Q: A tryptophan on a helix of the target, a C2 domain from Dillenia turbinata, touches a loop, a strand and a helix of an 83-residue minibinder.

The target sequence is MARVRIVEITVINAKNLKAVRKESKMKVYAKISINGKPKTEKKTPVDKKGKRGPTWNFPVKYSLGERAVTAYGVMLQIELYCKRTCWKDKYIGEVSVPMKDLFARSNGNSGGGIVSYEVTRGSHKSQGEVTFSCAFSDVKTTKKWKKWLSGALNIATQVIVFY

The starting binder is NVIAEIEARLVVAATAAMRLYRRLHPGASLEEAQRFIRNEQEQGVLVYPVEEDEEEQEIAEMEALLEFLRELARELAEELAQQ

In silico complex, binder last:
């Protein structure tokens, strides 16, 4: 029986970002993921006006297994890129926050808290900050995992017996 | 169809995980191998996006399950190689 919790994250803005281009050409978007996994990736629209201080107010939701908010290895990642018309997008920096820490800050209850984290480049500090809100739901039971896992295991058992 | 493709991949990954478990635990029944995998899934960390479309949500859930099975198989294979 799978038990899941929903986290709603609204990526609000960033401020004082490092200028990786001429400031007038800073057209910034954020890429949100869990542990950098492509299948969890969501991108904000590009903010064409904010330059080094983009604003998106972009909501994203994730379904988390019950242990995702107590494990150390589950990281919310928000990567920042400068969009370029004829070139590869230019990396500005990122924030990486343990889901455990976000959940602990909420006390596992209600209330979308607004938090801000310093932008880094890998393990080194850079400049600027990202601000987002984060709200966790209660744990709910889902039956969908049960269907797919049971089906796969039953067929696999038959494969092993006959092949 | 995308769902059918993912279903086939789930079977392949589940088969690999069950075979590897039984190689690590000689004498384990197929039922014991299934129980192990179910228990690992219930204790694991699962993350997938919430999608508005029901089919997209189902695909996201199946893909997360596939990733779990492949990671479990990889861990079992690594453990077996250390014997």
């Amino acid at each position: 029986m799978a038990r899941v919790r929903i986290v709603e994250i609204t990526v609000i803005n960033a401020k004082n970002l490092k200028a990786v281009r001429k400031e007038s050409k800073m057209k910034v978007y954020a890429k949100i993921s869990i542990n950098g996994k492509p299948k969890t990736e969501k991108k904000t629209p590009v903010d064409k006006k904010g330059k080094r201080g983009p604003t998106w107010n972009f909501p994203v939701k994730y379904s988390l297994g019950e242990r995702a908010v107590t494990a150390y290895g589950v990281m919310l990642q928000i990567e920042l890129y400068c969009k370029r018309t004829c070139w590869k997008d230019k990396y500005i920096g990122e924030v990486s926050v343990p889901m455990k820490d976000l959940f602990a800050r909420s006390n596992g209850n209600s209330g979308g808290g607004i938090v801000s984290y310093e932008v880094t480049r890998g393990s080194h500090k850079s400049q600027g900050e990202v601000t987002f809100s984060c709200a966790f739901s209660d744990v709910k039971t889902t039956k969908k995992w049960k269907k797919w896992l049971s089906g796969a295991l039953n067929i696999a058992t038959q494969v092993i017996v006959f092949y | 169809n995308v769902i059918a493709e993912i279903e086939a991949r789930l079977v392949v990954a589940a088969t690999a995980a069950m075979r590897l478990y039984r190689r690590l635990h000689p004498g384990a029944s197929l039922e014991e191998a299934q129980r192990f995998i179910r228990n690992e899934q219930e204790q694991g960390v699962l993350v997938y996006p919430v999608e508005e479309d029901e089919e997209e949500q189902e695909i996201a859930e199946m893909e997360a399950l596939l990733e779990f099975l492949r990671e479990l198989a990889r861990e079992l294979a690594e453990e077996l190689a250390q014997q």

How do they meet?

A: The binder's helices lie against the target helix bearing that tryptophan, Trp145, while its short strand pairs with the target strand around Ser63. All structures and changes in binding here are computed, with no measurement to confirm them.

Q: What comes of alanine in place of both Arg22 and Ile37, with phenylalanine in place of Tyr48, in the binder?

A: Predicted binding is essentially unchanged, so the starting binder remains the parent sequence, on which designs are built. Phe48 keeps the strand pairing and packing but cannot hydrogen-bond to target Trp145. Ala37 still reaches target Leu153, and Arg22 has little contact to lose.

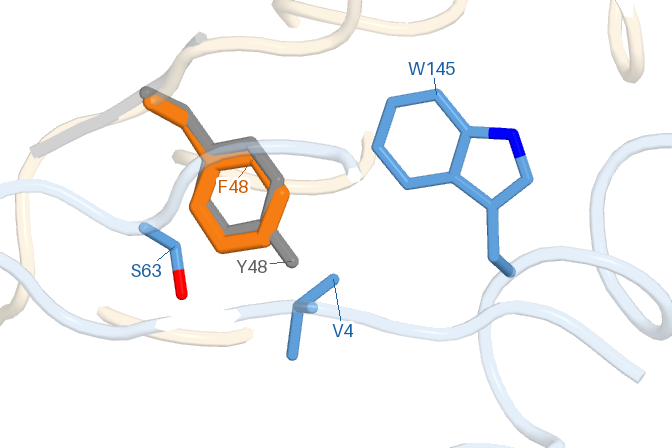
Phenylalanine (orange) in place of Tyr48 (gray), with target Val4, Ser63 and Trp145 in blue. Each close-up shows one of several predicted models, with close polar atoms joined by dashes; the text counts only contacts that most of the models share.

Q: And aspartate in place of Val45?

A: This leaves predicted binding about the same and is not kept. Either side chain at this loop position rests against target Arg67, Ala68 and Val74, and the added charge forms no salt bridge.

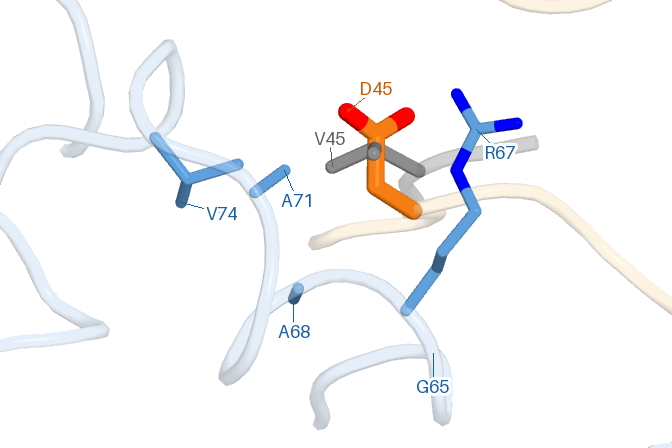
Aspartate in place of Val45, with target Arg67, Ala68 and Val74.

Q: What about tyrosine in place of Leu10 and aspartate in place of Gln41?

A: Predicted binding is improved, and both enter the parent sequence. On the first helix, Tyr10 lies against target Trp148 and Ala152, which leucine only grazes. On the second, Asp41 keeps glutamine's contact with target Leu149 and adds hydrogen bonds to Trp145 and the Met1 backbone, both suitable donors for a carboxylate. Binder Tyr48 meanwhile lets go of Trp145. Either substitution could supply the gain.

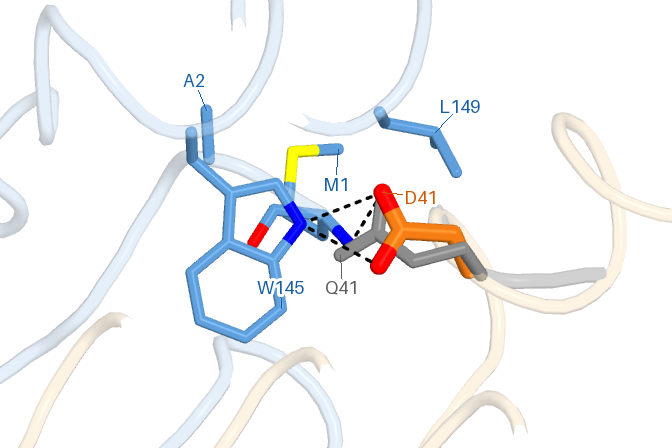
Aspartate in place of Gln41, with target Met1, Trp145 and Leu149.

Q: Alanine in place of Gly44, threonine in place of Leu46 and arginine in place of Glu75?

A: Together they improve predicted binding and are carried forward. In the loop, Thr46 retains the backbone hydrogen bond to target Gly65 while its packing shifts from Trp145 to Met1. Ala44, like glycine, only brushes target Arg67, and position 75 stays off the interface. The contacts single out no cause.

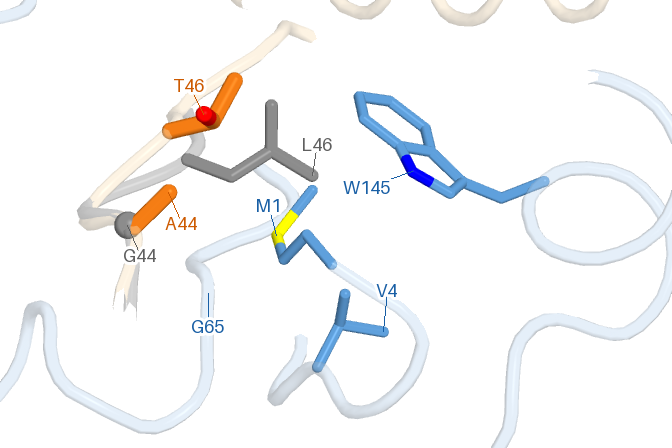
Threonine in place of Leu46 and alanine in place of Gly44, with target Met1, Gly65 and Trp145.

Q: What does proline in place of Val45 do?

A: Predicted binding is greatly improved, and proline joins the parent sequence. It touches target Arg67 and Val74, where valine touches Arg67 and Ala68, and binder Thr46 now reaches target Trp145. Proline's ring restricts the backbone, so it may hold the loop in a shape that fits.

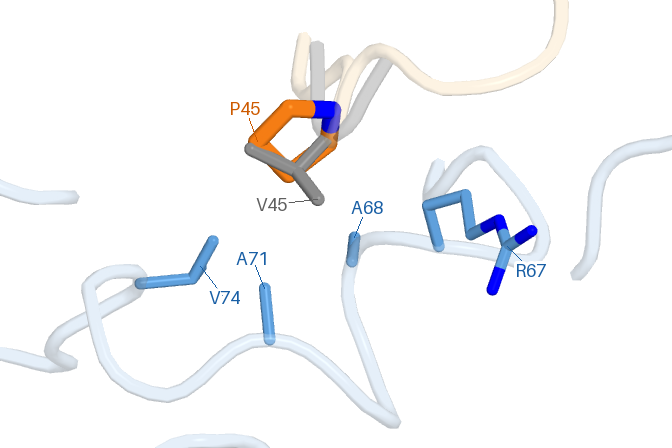
Proline in place of Val45, with target Arg67, Ala68 and Val74.

Q: And arginine in place of Tyr48?

A: Predicted binding is sharply reduced, so tyrosine stays. Arginine preserves the strand pairing and adds a hydrogen bond to target Ser63, but trades Met1 for Trp145. Binder Asp41, Thr46 and Val50 also lose packing, suggesting that the aromatic ring helps organize its surroundings.

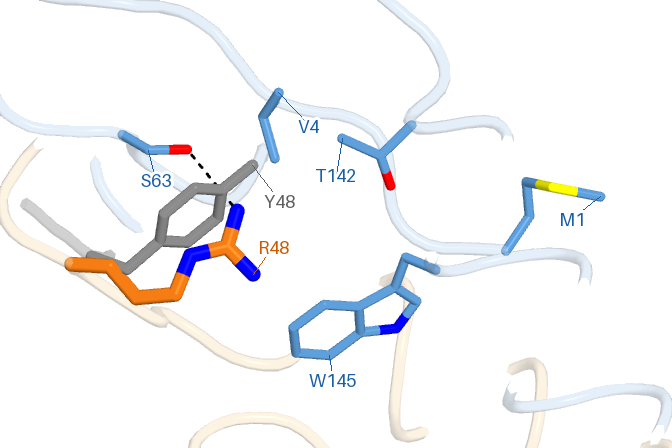
Arginine in place of Tyr48, with target Met1, Ser63 and Trp145.

Q: How about phenylalanine in place of Leu30 and leucine in place of Asp41?

A: The pair greatly reduces predicted binding and is dropped. Leu41 touches only target Leu149 and cannot make aspartate's hydrogen bonds to Met1 and Trp145. That is a plausible cause, though Phe30 also changes partners, exchanging target Thr157 for Val161.

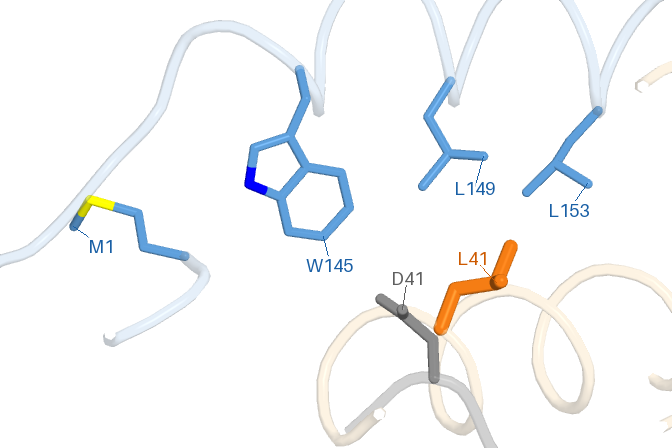
Leucine in place of Asp41, with target Met1, Trp145 and Leu149.

Q: Asparagine in place of Glu42?

A: Predicted binding is reduced, and glutamate stays. Both residues merely skim the target, so the contacts explain little. Losing a negative charge near target Arg67 and Lys146 may matter.

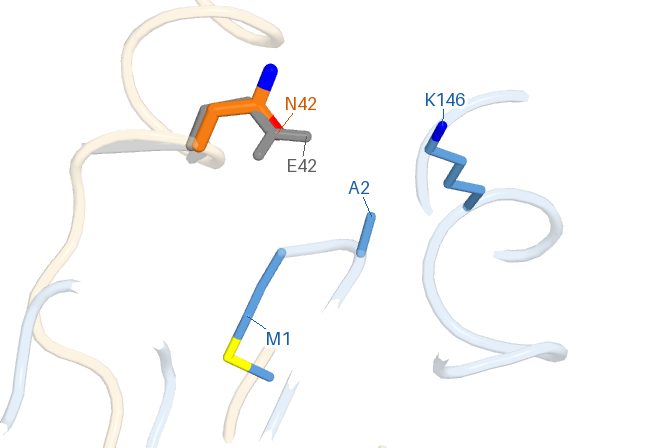
Asparagine in place of Glu42, with target Met1, Ala2 and Lys146.

Q: What of phenylalanine in place of Tyr10, arginine in place of Gln34 and leucine in place of Glu61?

A: This design has much reduced predicted binding and is set aside. Arg34 adds a hydrogen bond to target Asn154, but binder Arg38, a helical turn away, loses its bond to target Ser150. Phe10 gives up target Ala152, while Leu61 packs as glutamate does. The blame cannot be apportioned.

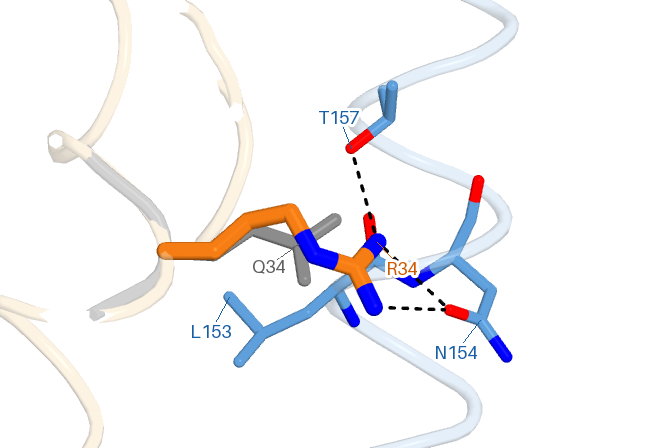
Arginine in place of Gln34, with target Leu153, Asn154 and Thr157.

Q: Valine in place of Met18, tryptophan in place of Pro49 and aspartate in place of Val50?

A: Predicted binding is strongly reduced, and none is kept. Asp50 loses valine's backbone pairing with target Lys61 and all its packing, including on Ile6, while Trp49 leaves target Tyr62. Added charge and bulk probably peel away this end of the strand, although Val18 also shifts, from target Leu153 and Thr157 to Ile160.

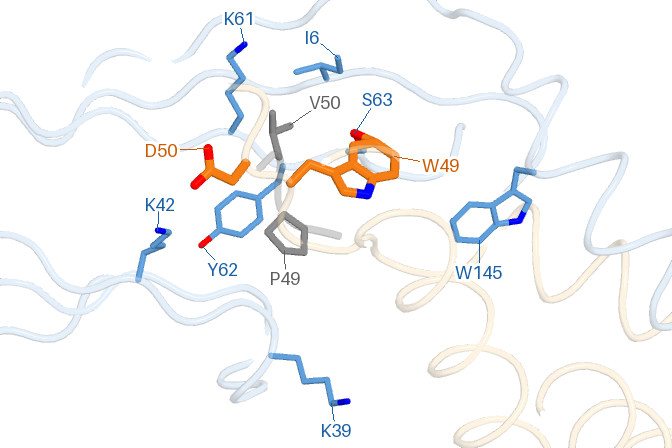
Tryptophan in place of Pro49 and aspartate in place of Val50, with target Ile6, Lys61 and Tyr62.

Q: What happens with lysine in place of Asp41?

A: That substitution alone greatly reduces predicted binding, so aspartate remains. Lysine still lies against target Trp145 and Leu149, but the hydrogen bonds to Met1 and Trp145 vanish, and binder Thr46 loses its packing on both. As with leucine, the likely shortcoming is the lack of a hydrogen-bond acceptor.

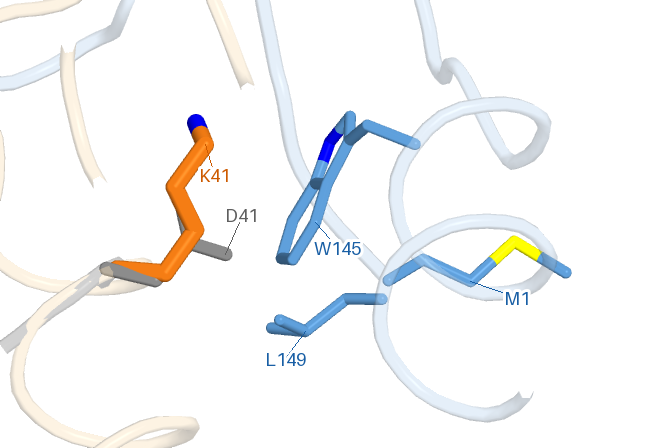
Lysine in place of Asp41, with target Met1, Trp145 and Leu149.

Q: Serine in place of Gln34, with asparagine in place of Tyr48?

A: Predicted binding is steeply reduced, and the parent sequence stands. The shorter Ser34 lacks glutamine's hydrogen bonds to target Thr157 and the Leu153 backbone. Asn48 keeps the strand pairing but no longer packs against target Met1 or Ser63. This design alone cannot separate the two losses.

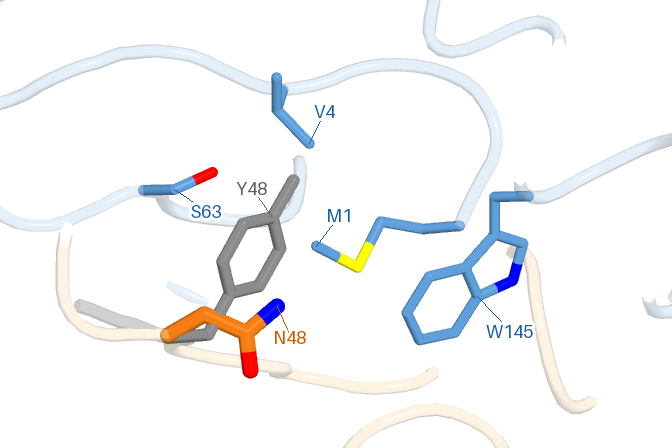
Asparagine in place of Tyr48, with target Met1, Ser63 and Trp145.

Q: And phenylalanine in place of Leu69?

A: There is no appreciable change in predicted binding, and leucine stays. From the third helix, where leucine hardly reaches the target, the ring meets target Leu149, Ala152 and Leu153. Binder Ala14 loses its contact with Ala152, perhaps offsetting the gain.

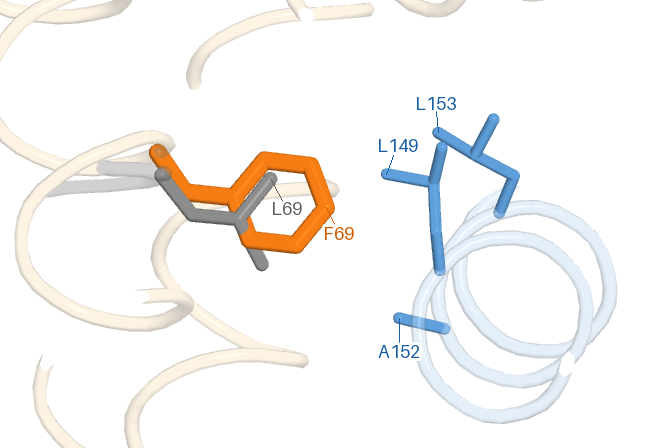
Phenylalanine in place of Leu69, with target Leu149, Ala152 and Leu153.

Q: Phenylalanine in place of Tyr10, with glutamine in place of Tyr48?

A: Predicted binding is heavily reduced, and neither is adopted. Phe10 again loses target Ala152, and Gln48 keeps its backbone bond to target Ser63 but not the packing there. As with arginine or asparagine at 48, binder Thr46 parts from target Trp145. That fits a role for the ring, though Phe10 may contribute.

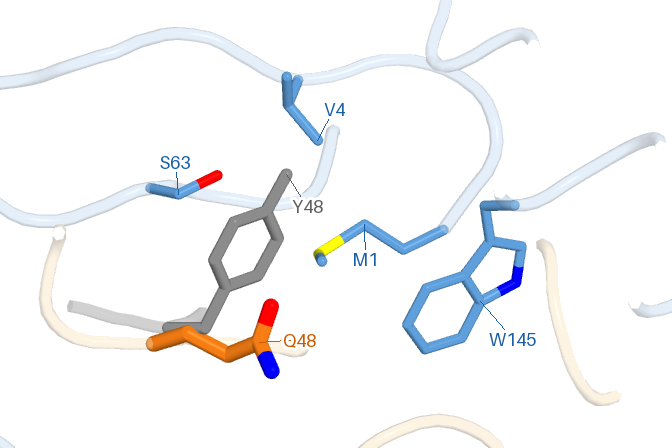
Glutamine in place of Tyr48, with target Met1, Ser63 and Trp145.

Q: What about serine in place of Gln34 by itself?

A: Predicted binding holds roughly steady, and the parent sequence keeps glutamine. The hydrogen bonds to target Leu153 and Thr157 disappear at little apparent cost, which points to Asn48 as the main problem in the earlier pair.

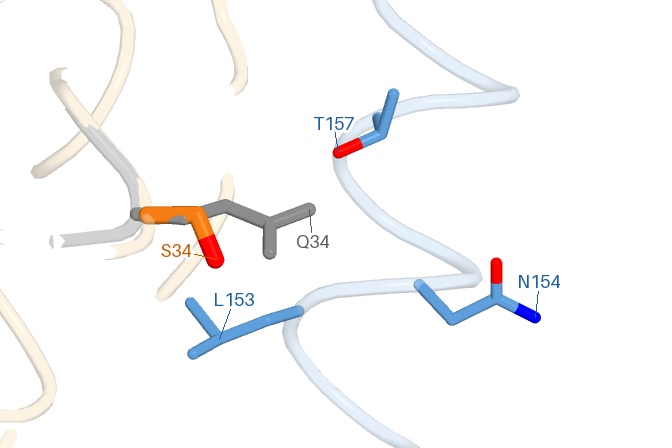
Serine in place of Gln34, with target Leu153, Asn154 and Thr157.

Q: Histidine in place of Gln43 and alanine in place of Val47?

A: They reduce predicted binding and are not retained. His43 gains hydrogen bonding around target Glu66 and Arg67, but Ala47 loses target Tyr62 and Leu64, keeping only Ile34. Binder Asp41 also loses its bond to target Met1. Thinner hydrophobic packing may outweigh the polar gains, but neither substitution is isolated.

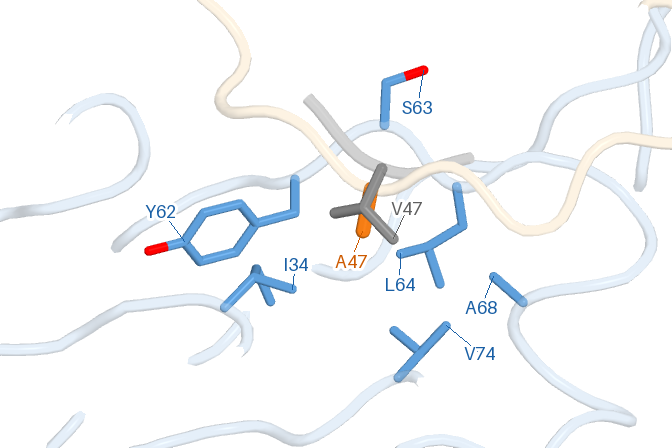
Alanine in place of Val47, with target Ile34, Tyr62 and Leu64.

Q: Methionine in place of Ala14 and valine in place of Leu65?

A: Predicted binding is greatly reduced, so both are dropped. Met14 extends beyond target Ala152 to Leu149, Leu153 and Ala156, possibly crowding binder Met18 off Leu153. The shorter Val65 keeps target Trp145 but loses Trp148 and Leu149. Either could be responsible.

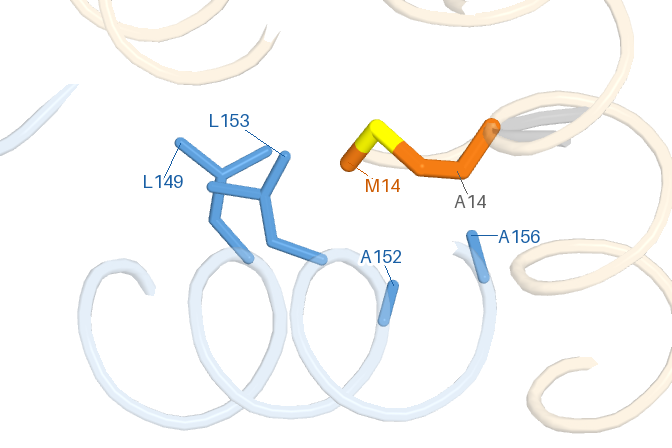
Methionine in place of Ala14, with target Leu149, Ala152, Leu153 and Ala156.

Q: Which design comes out best?

A: The one carrying Tyr10, Asp41, Ala44, Pro45, Thr46 and Arg75. Its predicted binding is greatly improved over the start, and its interface is modelled with confidence.

Its sequence is NVIAEIEARYVVAATAAMRLYRRLHPGASLEEAQRFIRNEDEQAPTVYPVEEDEEEQEIAEMEALLEFLRELARRLAEELAQQ

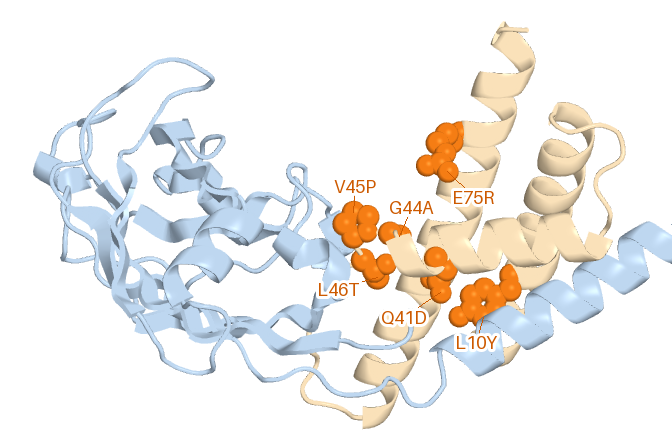
The final complex, with the target pale blue, the binder pale orange and side chains that differ from the start as orange spheres.

Q: What does this target want from a binder?

A: The predictions favor a short hydrogen-bond acceptor, aspartate, at binder position 41 facing target Met1 and Trp145, and proline at 45. Along the target strand they favor backbone pairing supported by an aromatic ring at 48 and, judging from combined substitutions, nonpolar Val47, Pro49 and Val50. Tyr10, a small Ala14 and Leu65 appear to suit the target helix, though none is tested alone.

They disfavor lysine and probably leucine at 41, flexible polar side chains at 48, and asparagine in place of Glu42. Extra bulk at 69 brings no predicted benefit, and the hydrogen bonds from 34 appear dispensable.